Biochemist: The target is a hemerythrin-like domain-containing protein from a Myxococcales bacterium: MGEVRDRVLAMHRELRCELAEVQRWARGAAVAPAEVPELRARLRALLLDFRVVLDAEEELLAPVLLGLDDWGPLRVLELHEQHEVQRGLVESILVRAANMGSAHALTVETDRLMLGLFRQGEEGNLREALLHDDLVLVDQSSG

The starting nanobody, numbered sequentially, is: EVQLVESGGGVVQPGGSLRLSCVASRITISDSPMAWYRQTPGNQRDWLATILVLLPDSYADSVKGRFTVSRDNAKNTVYLQMNSLRPEDTALYYCRDYDEDYWGQGTLVTVSS

Predicted structure:
Amino acid sequence: MGEVRDRVLAMHRELRCELAEVQRWARGAAVAPAEVPELRARLRALLLDFRVVLDAEEELLAPVLLGLDDWGPLRVLELHEQHEVQRGLVESILVRAANMGSAHALTVETDRLMLGLFRQGEEGNLREALLHDDLVLVDQSSG
Amino acid sequence: EVQLVESGGGVVQPGGSLRLSCVASRITISDSPMAWYRQTPGNQRDWLATILVLLPDSYADSVKGRFTVSRDNAKNTVYLQMNSLRPEDTALYYCRDYDEDYWGQGTLVTVSS
Repeated sequence: MGEVRDRVLAMHRELRCELAEVQRWARGAAVAPAEVPELRARLRALLLDFRVVLDAEEELLAPVLLGLDDWGPLRVLELHEQHEVQRGLVESILVRAANMGSAHALTVETDRLMLGLFRQGEEGNLREALLHDDLVLVDQSSG
Repeated sequence: EVQLVESGGGVVQPGGSLRLSCVASRITISDSPMAWYRQTPGNQRDWLATILVLLPDSYADSVKGRFTVSRDNAKNTVYLQMNSLRPEDTALYYCRDYDEDYWGQGTLVTVSS
């Protein structure tokens, strides 16, 4: 459990760091029009990496969750459903961002991705709460 | 159309080393997550290692410490360096592109005395 938890938390930390860098760039007051294609490409690369990370997380966590107690199948189902929401977000941003020509439009998309991955409004990050016993972010809302 | 061509396979003794290459055309590998898999007859393909664009590489536990992935962007090539080879590493080795989800034809590695 601890080894898998550490691997998943490390993947999330790296993803958050890279997304934060893209977010800071996109929000920059002086993003020149010539920089927009590079910003778009960086966001696309991050989304492609995230797609791979979501698949890897599901493979790493499912056997561990199944082994915890008799509720394992429900825990795996909840993980899968949460990952399906995140996959939907990733795919929608990939489609919308493909031909965006403005830093402002890309900023909206990077903000949406940050919220969906790490600050998911009322849903919280249940996956991290299940894996890290000192996380304070617990989903307290059902709606 | 994307094309991935693996090479570098061959026959090697246990404990030996090989370096596999995956040359890509019609994609720029620096923009795409890539992976190596292997397959033995009658079995599904096994994931070995992933080389991501922005995030750190990852490895299956069975090869961690023995196999290393890398890329050479100038040659549009991804490598799999295999050290301390064992008979159970005998397989057909494939590279995969995650952007468009293409696979190569595979290159055969045989580890035997």

Structural biologist: All structures and binding changes here are computed, and none is confirmed by measurement.

Biochemist: What does p.Val53Asn + p.Leu55Tyr do to the nanobody?

Structural biologist: Binder Val53 touches target Ala45, while Leu55 lies against target Glu14, Leu15, Glu18 and Asp49. The predicted effect is strongly negative. No reliable pose emerges, so added polarity or bulk is only a possible cause.

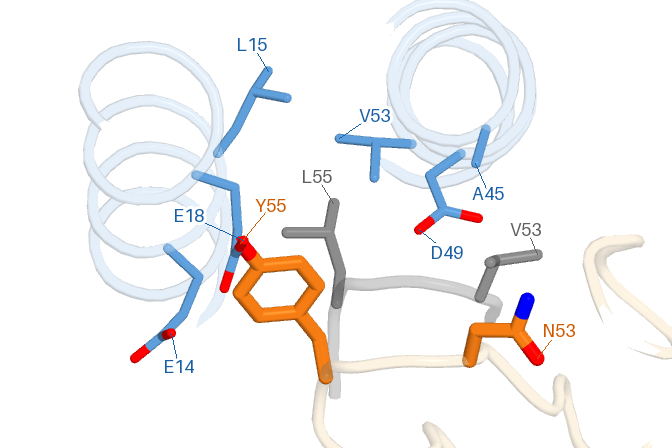
p.Val53Asn + p.Leu55Tyr overlaid on the baseline pose near target Leu15, Ala45 and Asp49, with old side chains gray, new ones orange and target residues blue. These views use one predicted model apiece and draw its polar contacts as dashes; the discussion ignores those that don't recur across predictions.

Biochemist: And p.Val53Ile + p.Tyr59Trp?

Structural biologist: Val53 rests on target Ala45, and Tyr59 grazes target Arg7. The pair is predicted to improve binding and becomes the baseline. Ile53 also reaches target Leu48, Trp59 makes a backbone hydrogen bond to target Arg7, and binder Arg96 gains a salt bridge to target Asp55. Fuller hydrophobic packing may help, but the replacements are not separated.

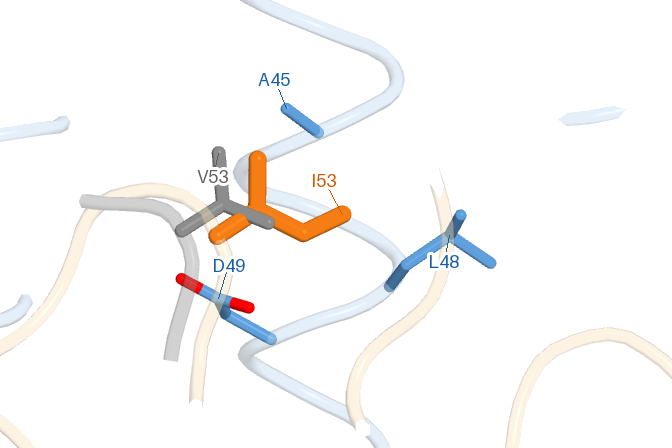
p.Val53Ile beside target Ala45, Leu48 and Asp49.

Biochemist: What about p.Ile53Val + p.Leu54Phe?

Structural biologist: Ile53 covers target Ala45 and Leu48, and Leu54 meets target Arg42, Ala45 and Leu46. This variant is predicted to bind far worse. Valine gives up Leu48, while phenylalanine keeps leucine's partners and adds target Glu18. The ring may fit awkwardly, though the contacts don't show it.

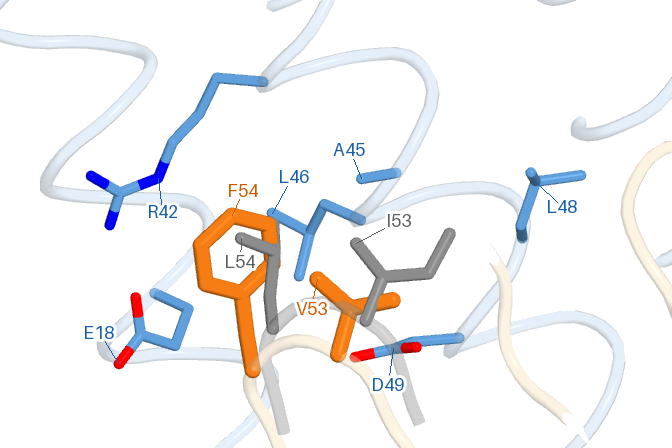
p.Ile53Val + p.Leu54Phe among target Glu18, Arg42, Ala45, Leu46 and Leu48.

Biochemist: How does p.Thr50Tyr fare?

Structural biologist: Thr50, in CDR2, touches target Val52. The predicted effect is positive, so Tyr50 joins the baseline. It spans target Val52 and Ala56, and binder Tyr98 gains packing against target Arg51 and Asp55. The ring probably covers nonpolar helix surface beyond threonine's reach.

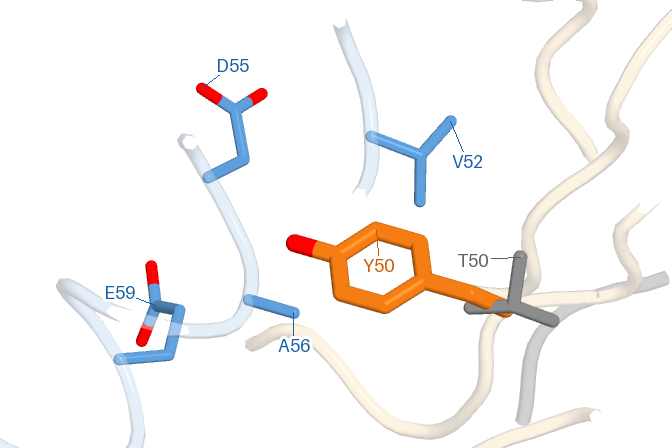
p.Thr50Tyr facing target Val52, Asp55, Ala56 and Glu59.

Biochemist: What comes of p.Leu54Asp + p.Trp59Lys?

Structural biologist: Leu54 sits among target Glu18, Arg42, Ala45 and Leu46, and Trp59 bonds to target Arg7. These replacements are predicted to impair binding severely, leaving no dependable pose. Burying a carboxylate near target Glu18 and Asp49 could be costly, though lysine may contribute.

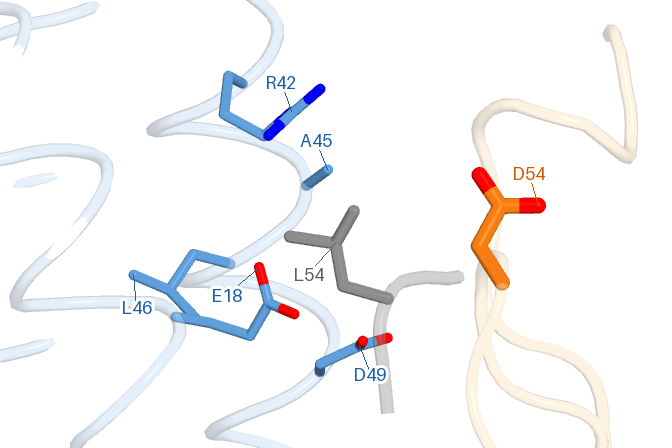
p.Leu54Asp overlaid on the baseline pose near target Glu18, Leu46 and Asp49.

Biochemist: And the round with p.Leu52Ala + p.Asp99Trp?

Structural biologist: Binder Leu52 contacts target Asp49 and Val52. Asp99, in CDR3, forms a salt bridge with target Arg44 and touches target Leu48. The predicted effect is negative. Alanine only brushes Asp49, and tryptophan leans on Arg44 without the charge pairing or the Leu48 contact. Either loss could matter.

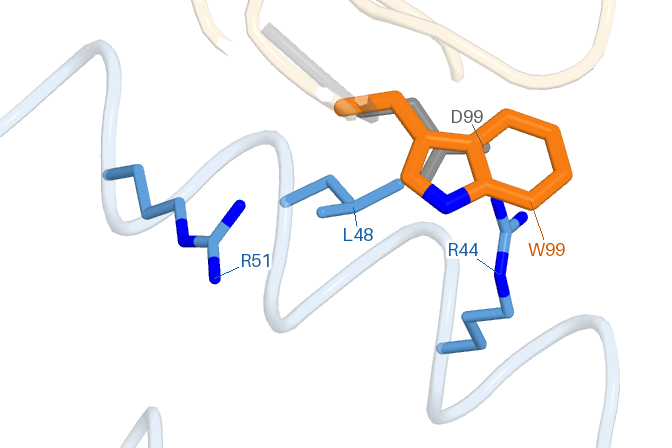
p.Asp99Trp beside target Arg44, Leu48 and Arg51.

Biochemist: What does p.Pro56Ser do?

Structural biologist: Pro56 lies against target Glu14. Predicted binding is about the same, so proline stays. Serine hydrogen-bonds to Glu14 instead, perhaps an even trade, since a polar group must shed water to make such bonds.

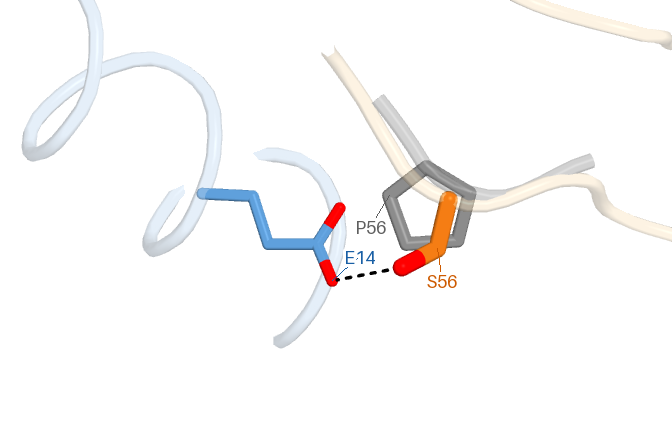
p.Pro56Ser next to target Glu14.

Biochemist: And p.Ile53Val alone?

Structural biologist: Ile53 touches target Ala45 and Leu48. The predicted effect is neutral, and the baseline stands. Valine again loses Leu48, so that contact seems dispensable. This points to Phe54 in the third round's loss and Trp59 in the second's gain, although the baseline has since changed.

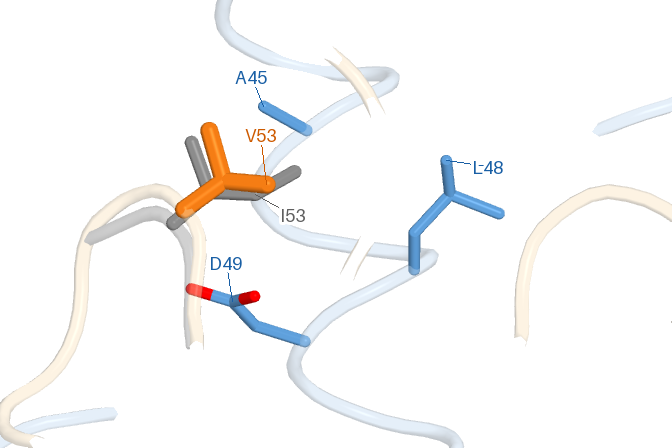
p.Ile53Val near target Ala45, Leu48 and Asp49.

Biochemist: What about p.Ile53Leu?

Structural biologist: Isoleucine's packing partners are still target Ala45 and Leu48. Predicted binding hardly moves, and Ile53 remains. Leucine keeps both, plus the backbone hydrogen bond to target Asp49, suggesting that several aliphatic shapes fit here.

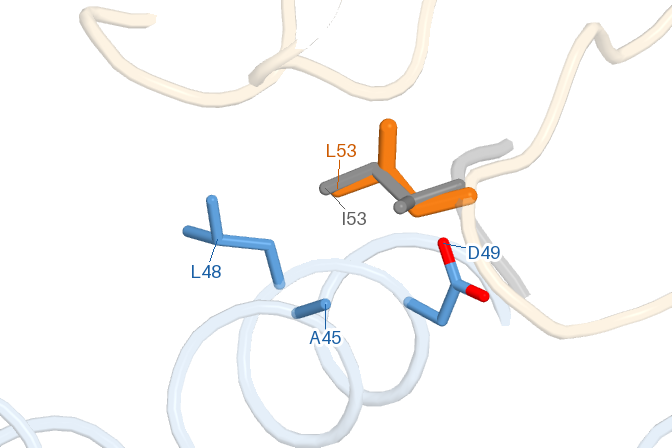
p.Ile53Leu against target Ala45, Leu48 and Asp49.

Biochemist: How does p.Leu54Phe + p.Tyr98Val turn out?

Structural biologist: Leu54 lies between target Glu18 and the helix carrying Leu46, while Tyr98 contacts target Arg51, Val52 and Asp55. The variant is predicted to bind worse. Phe54 loses Glu18, and Val98 retains only Val52. Both phenylalanine variants now fare poorly, hinting at a shape mismatch, though neither isolates it.

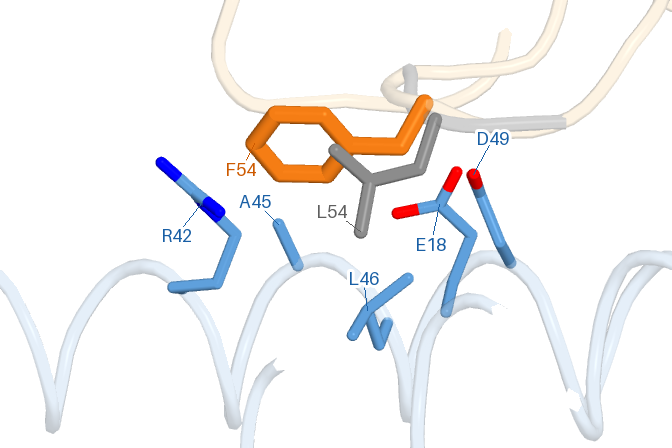
p.Leu54Phe among target Glu18, Arg42, Ala45 and Leu46.

Biochemist: And p.Leu52Tyr + p.Asp99Tyr?

Structural biologist: Binder Leu52 rests on target Asp49 and Val52, and Asp99 pairs with target Arg44. The predicted effect is sharply negative. Without a trustworthy pose, crowding at binder position 52 and loss of the salt bridge remain guesses.

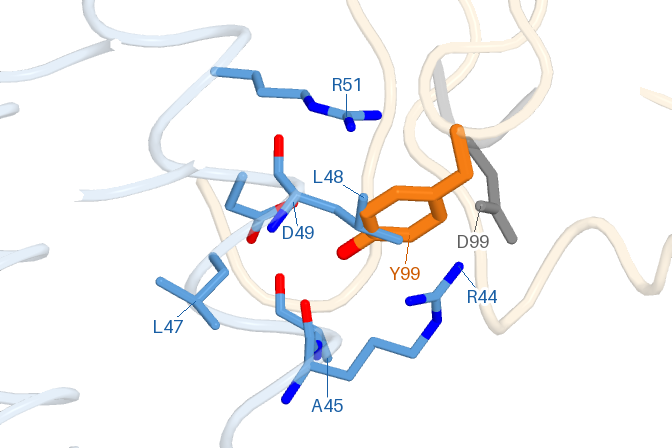
p.Asp99Tyr overlaid on the baseline pose near target Arg44, Leu48 and Arg51.

Biochemist: What happens with p.Tyr98Leu + p.Asp99Ile?

Structural biologist: Tyr98 hydrogen-bonds to target Asp55, and Asp99 bridges to target Arg44. Predicted binding is essentially unchanged, and the baseline holds. Both polar links vanish, but Leu98 still touches target Val52 and Ile99 target Leu48. Those links appear optional, perhaps because hydrophobic packing compensates.

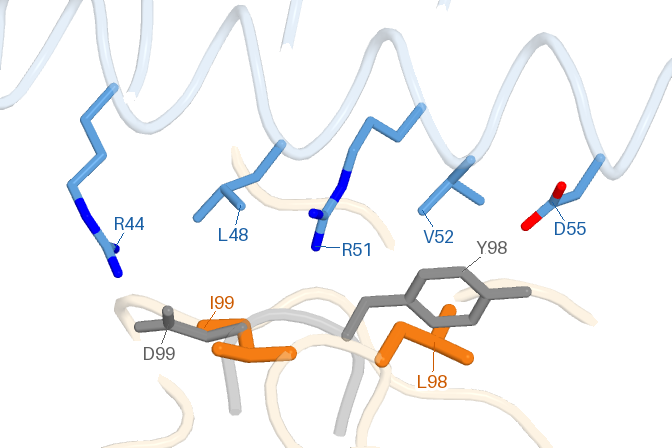
p.Tyr98Leu + p.Asp99Ile along target Arg44, Leu48, Val52 and Asp55.

Biochemist: What about p.Pro33His + p.Leu55Met?

Structural biologist: Pro33, in CDR1, touches target Leu48 and Val52, and Leu55 meets target Glu14, Leu15, Glu18 and Asp49. The pair is predicted to impair binding. Histidine adds a hydrogen bond to Asp49, and methionine trades Glu18 for target Leu46 and Val53. However, binder Ile53 loses its packing, so the new contacts may come at the price of shifting CDR2.

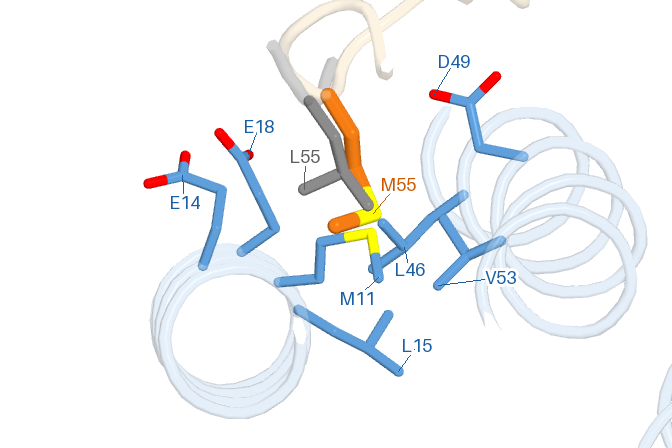
p.Leu55Met among target Glu14, Leu15, Glu18, Leu46 and Val53.

Biochemist: And p.Leu55Phe + p.Asp99Gly?

Structural biologist: Besides its packing, Leu55 makes a backbone hydrogen bond to target Asp49, while Asp99 contacts target Arg44, Leu48 and Arg51. Here the predicted effect is negative. Phe55 keeps its neighbors but loses that bond, possibly because the ring displaces the backbone. Glycine retains only the backbone bond with Arg51, so either replacement could be responsible.

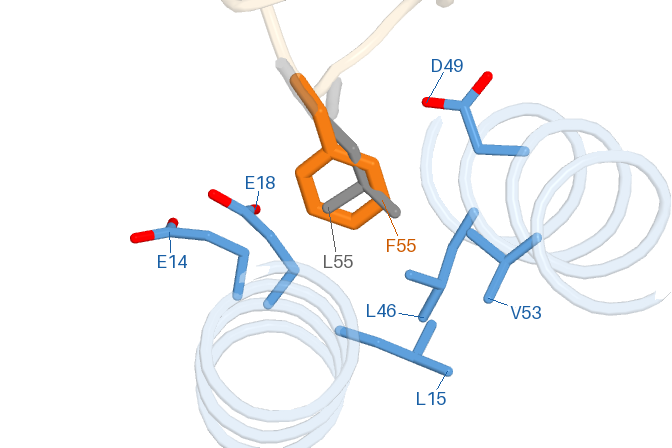
p.Leu55Phe near target Glu14, Leu15, Glu18 and Asp49.

Biochemist: How does p.Leu55Ile + p.Ser58Ile fare?

Structural biologist: Leu55 contacts target Glu14, Leu15, Glu18 and Asp49, while Ser58 scarcely reaches target Arg7 and Ala56. This variant is predicted to bind better and becomes the baseline. Ile55 packs against only Glu14 and Leu15 but preserves the backbone bond to Asp49. Ile58 settles against target Met11 and Ala56. That hydrophobic contact plausibly helps, though neither replacement appears alone.

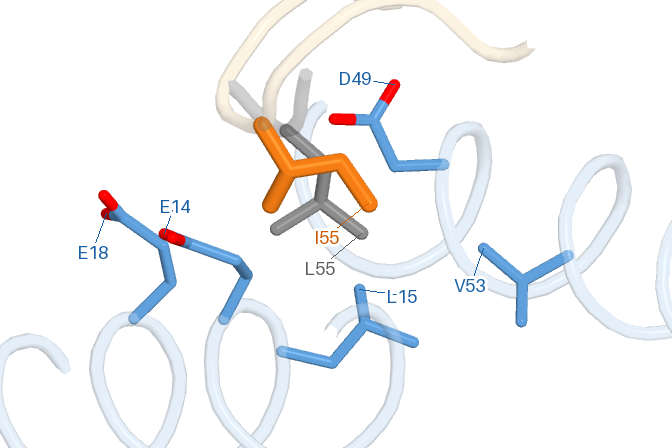
p.Leu55Ile beside target Glu14, Leu15, Glu18 and Asp49.

Biochemist: What does p.Pro33Glu + p.Tyr50His do?

Structural biologist: Pro33 covers target Leu48 and Val52, and Tyr50 covers target Val52 and Ala56. The replacements are predicted to impair binding greatly. Glu33 hydrogen-bonds to the backbone of target Asp49 but brings like charges together, and His50 loses Ala56. Repulsion and reduced packing may both contribute.

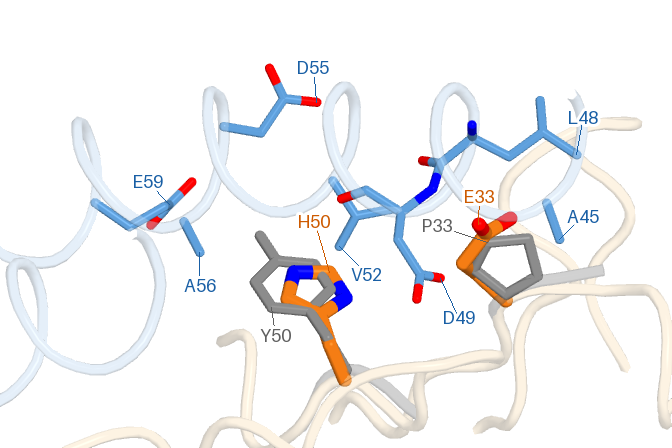
p.Pro33Glu + p.Tyr50His facing target Leu48, Asp49, Val52 and Ala56.

Biochemist: Which design is best overall?

Structural biologist: The one carrying p.Thr50Tyr + p.Val53Ile + p.Leu55Ile + p.Ser58Ile + p.Tyr59Trp, predicted to bind far better than the start: EVQLVESGGGVVQPGGSLRLSCVASRITISDSPMAWYRQTPGNQRDWLAYILILIPDIWADSVKGRFTVSRDNAKNTVYLQMNSLRPEDTALYYCRDYDEDYWGQGTLVTVSS

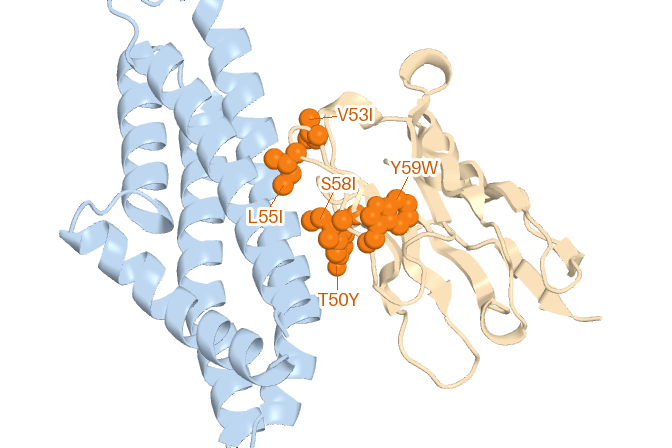
The final complex, with the target pale blue, the binder pale orange and side chains that differ from the start as orange spheres.

Biochemist: So what does this target want from a binder?

Structural biologist: The predictions favor a hydrophobic CDR2 against the target's helices, with binder positions 53 to 55 making backbone hydrogen bonds to target Asp49. On the binder, that means leucine at 52 and 54, valine, isoleucine or leucine at 53, and isoleucine or leucine at 55. Tyr50 and Ile58 extend the coverage to target Ala56 and Met11, Trp59 bonds to target Arg7, and Pro33 covers target Leu48 and Val52. Binder positions 98 and 99 accept either tyrosine with aspartate or leucine with isoleucine.

The warnings all come from paired replacements, so they are less certain. The predictions argue against aromatic rings at binder positions 52, 54 and 55, against trimming 52 to alanine or 99 to glycine, and against acidic side chains at 33 or 54, close to target Asp49.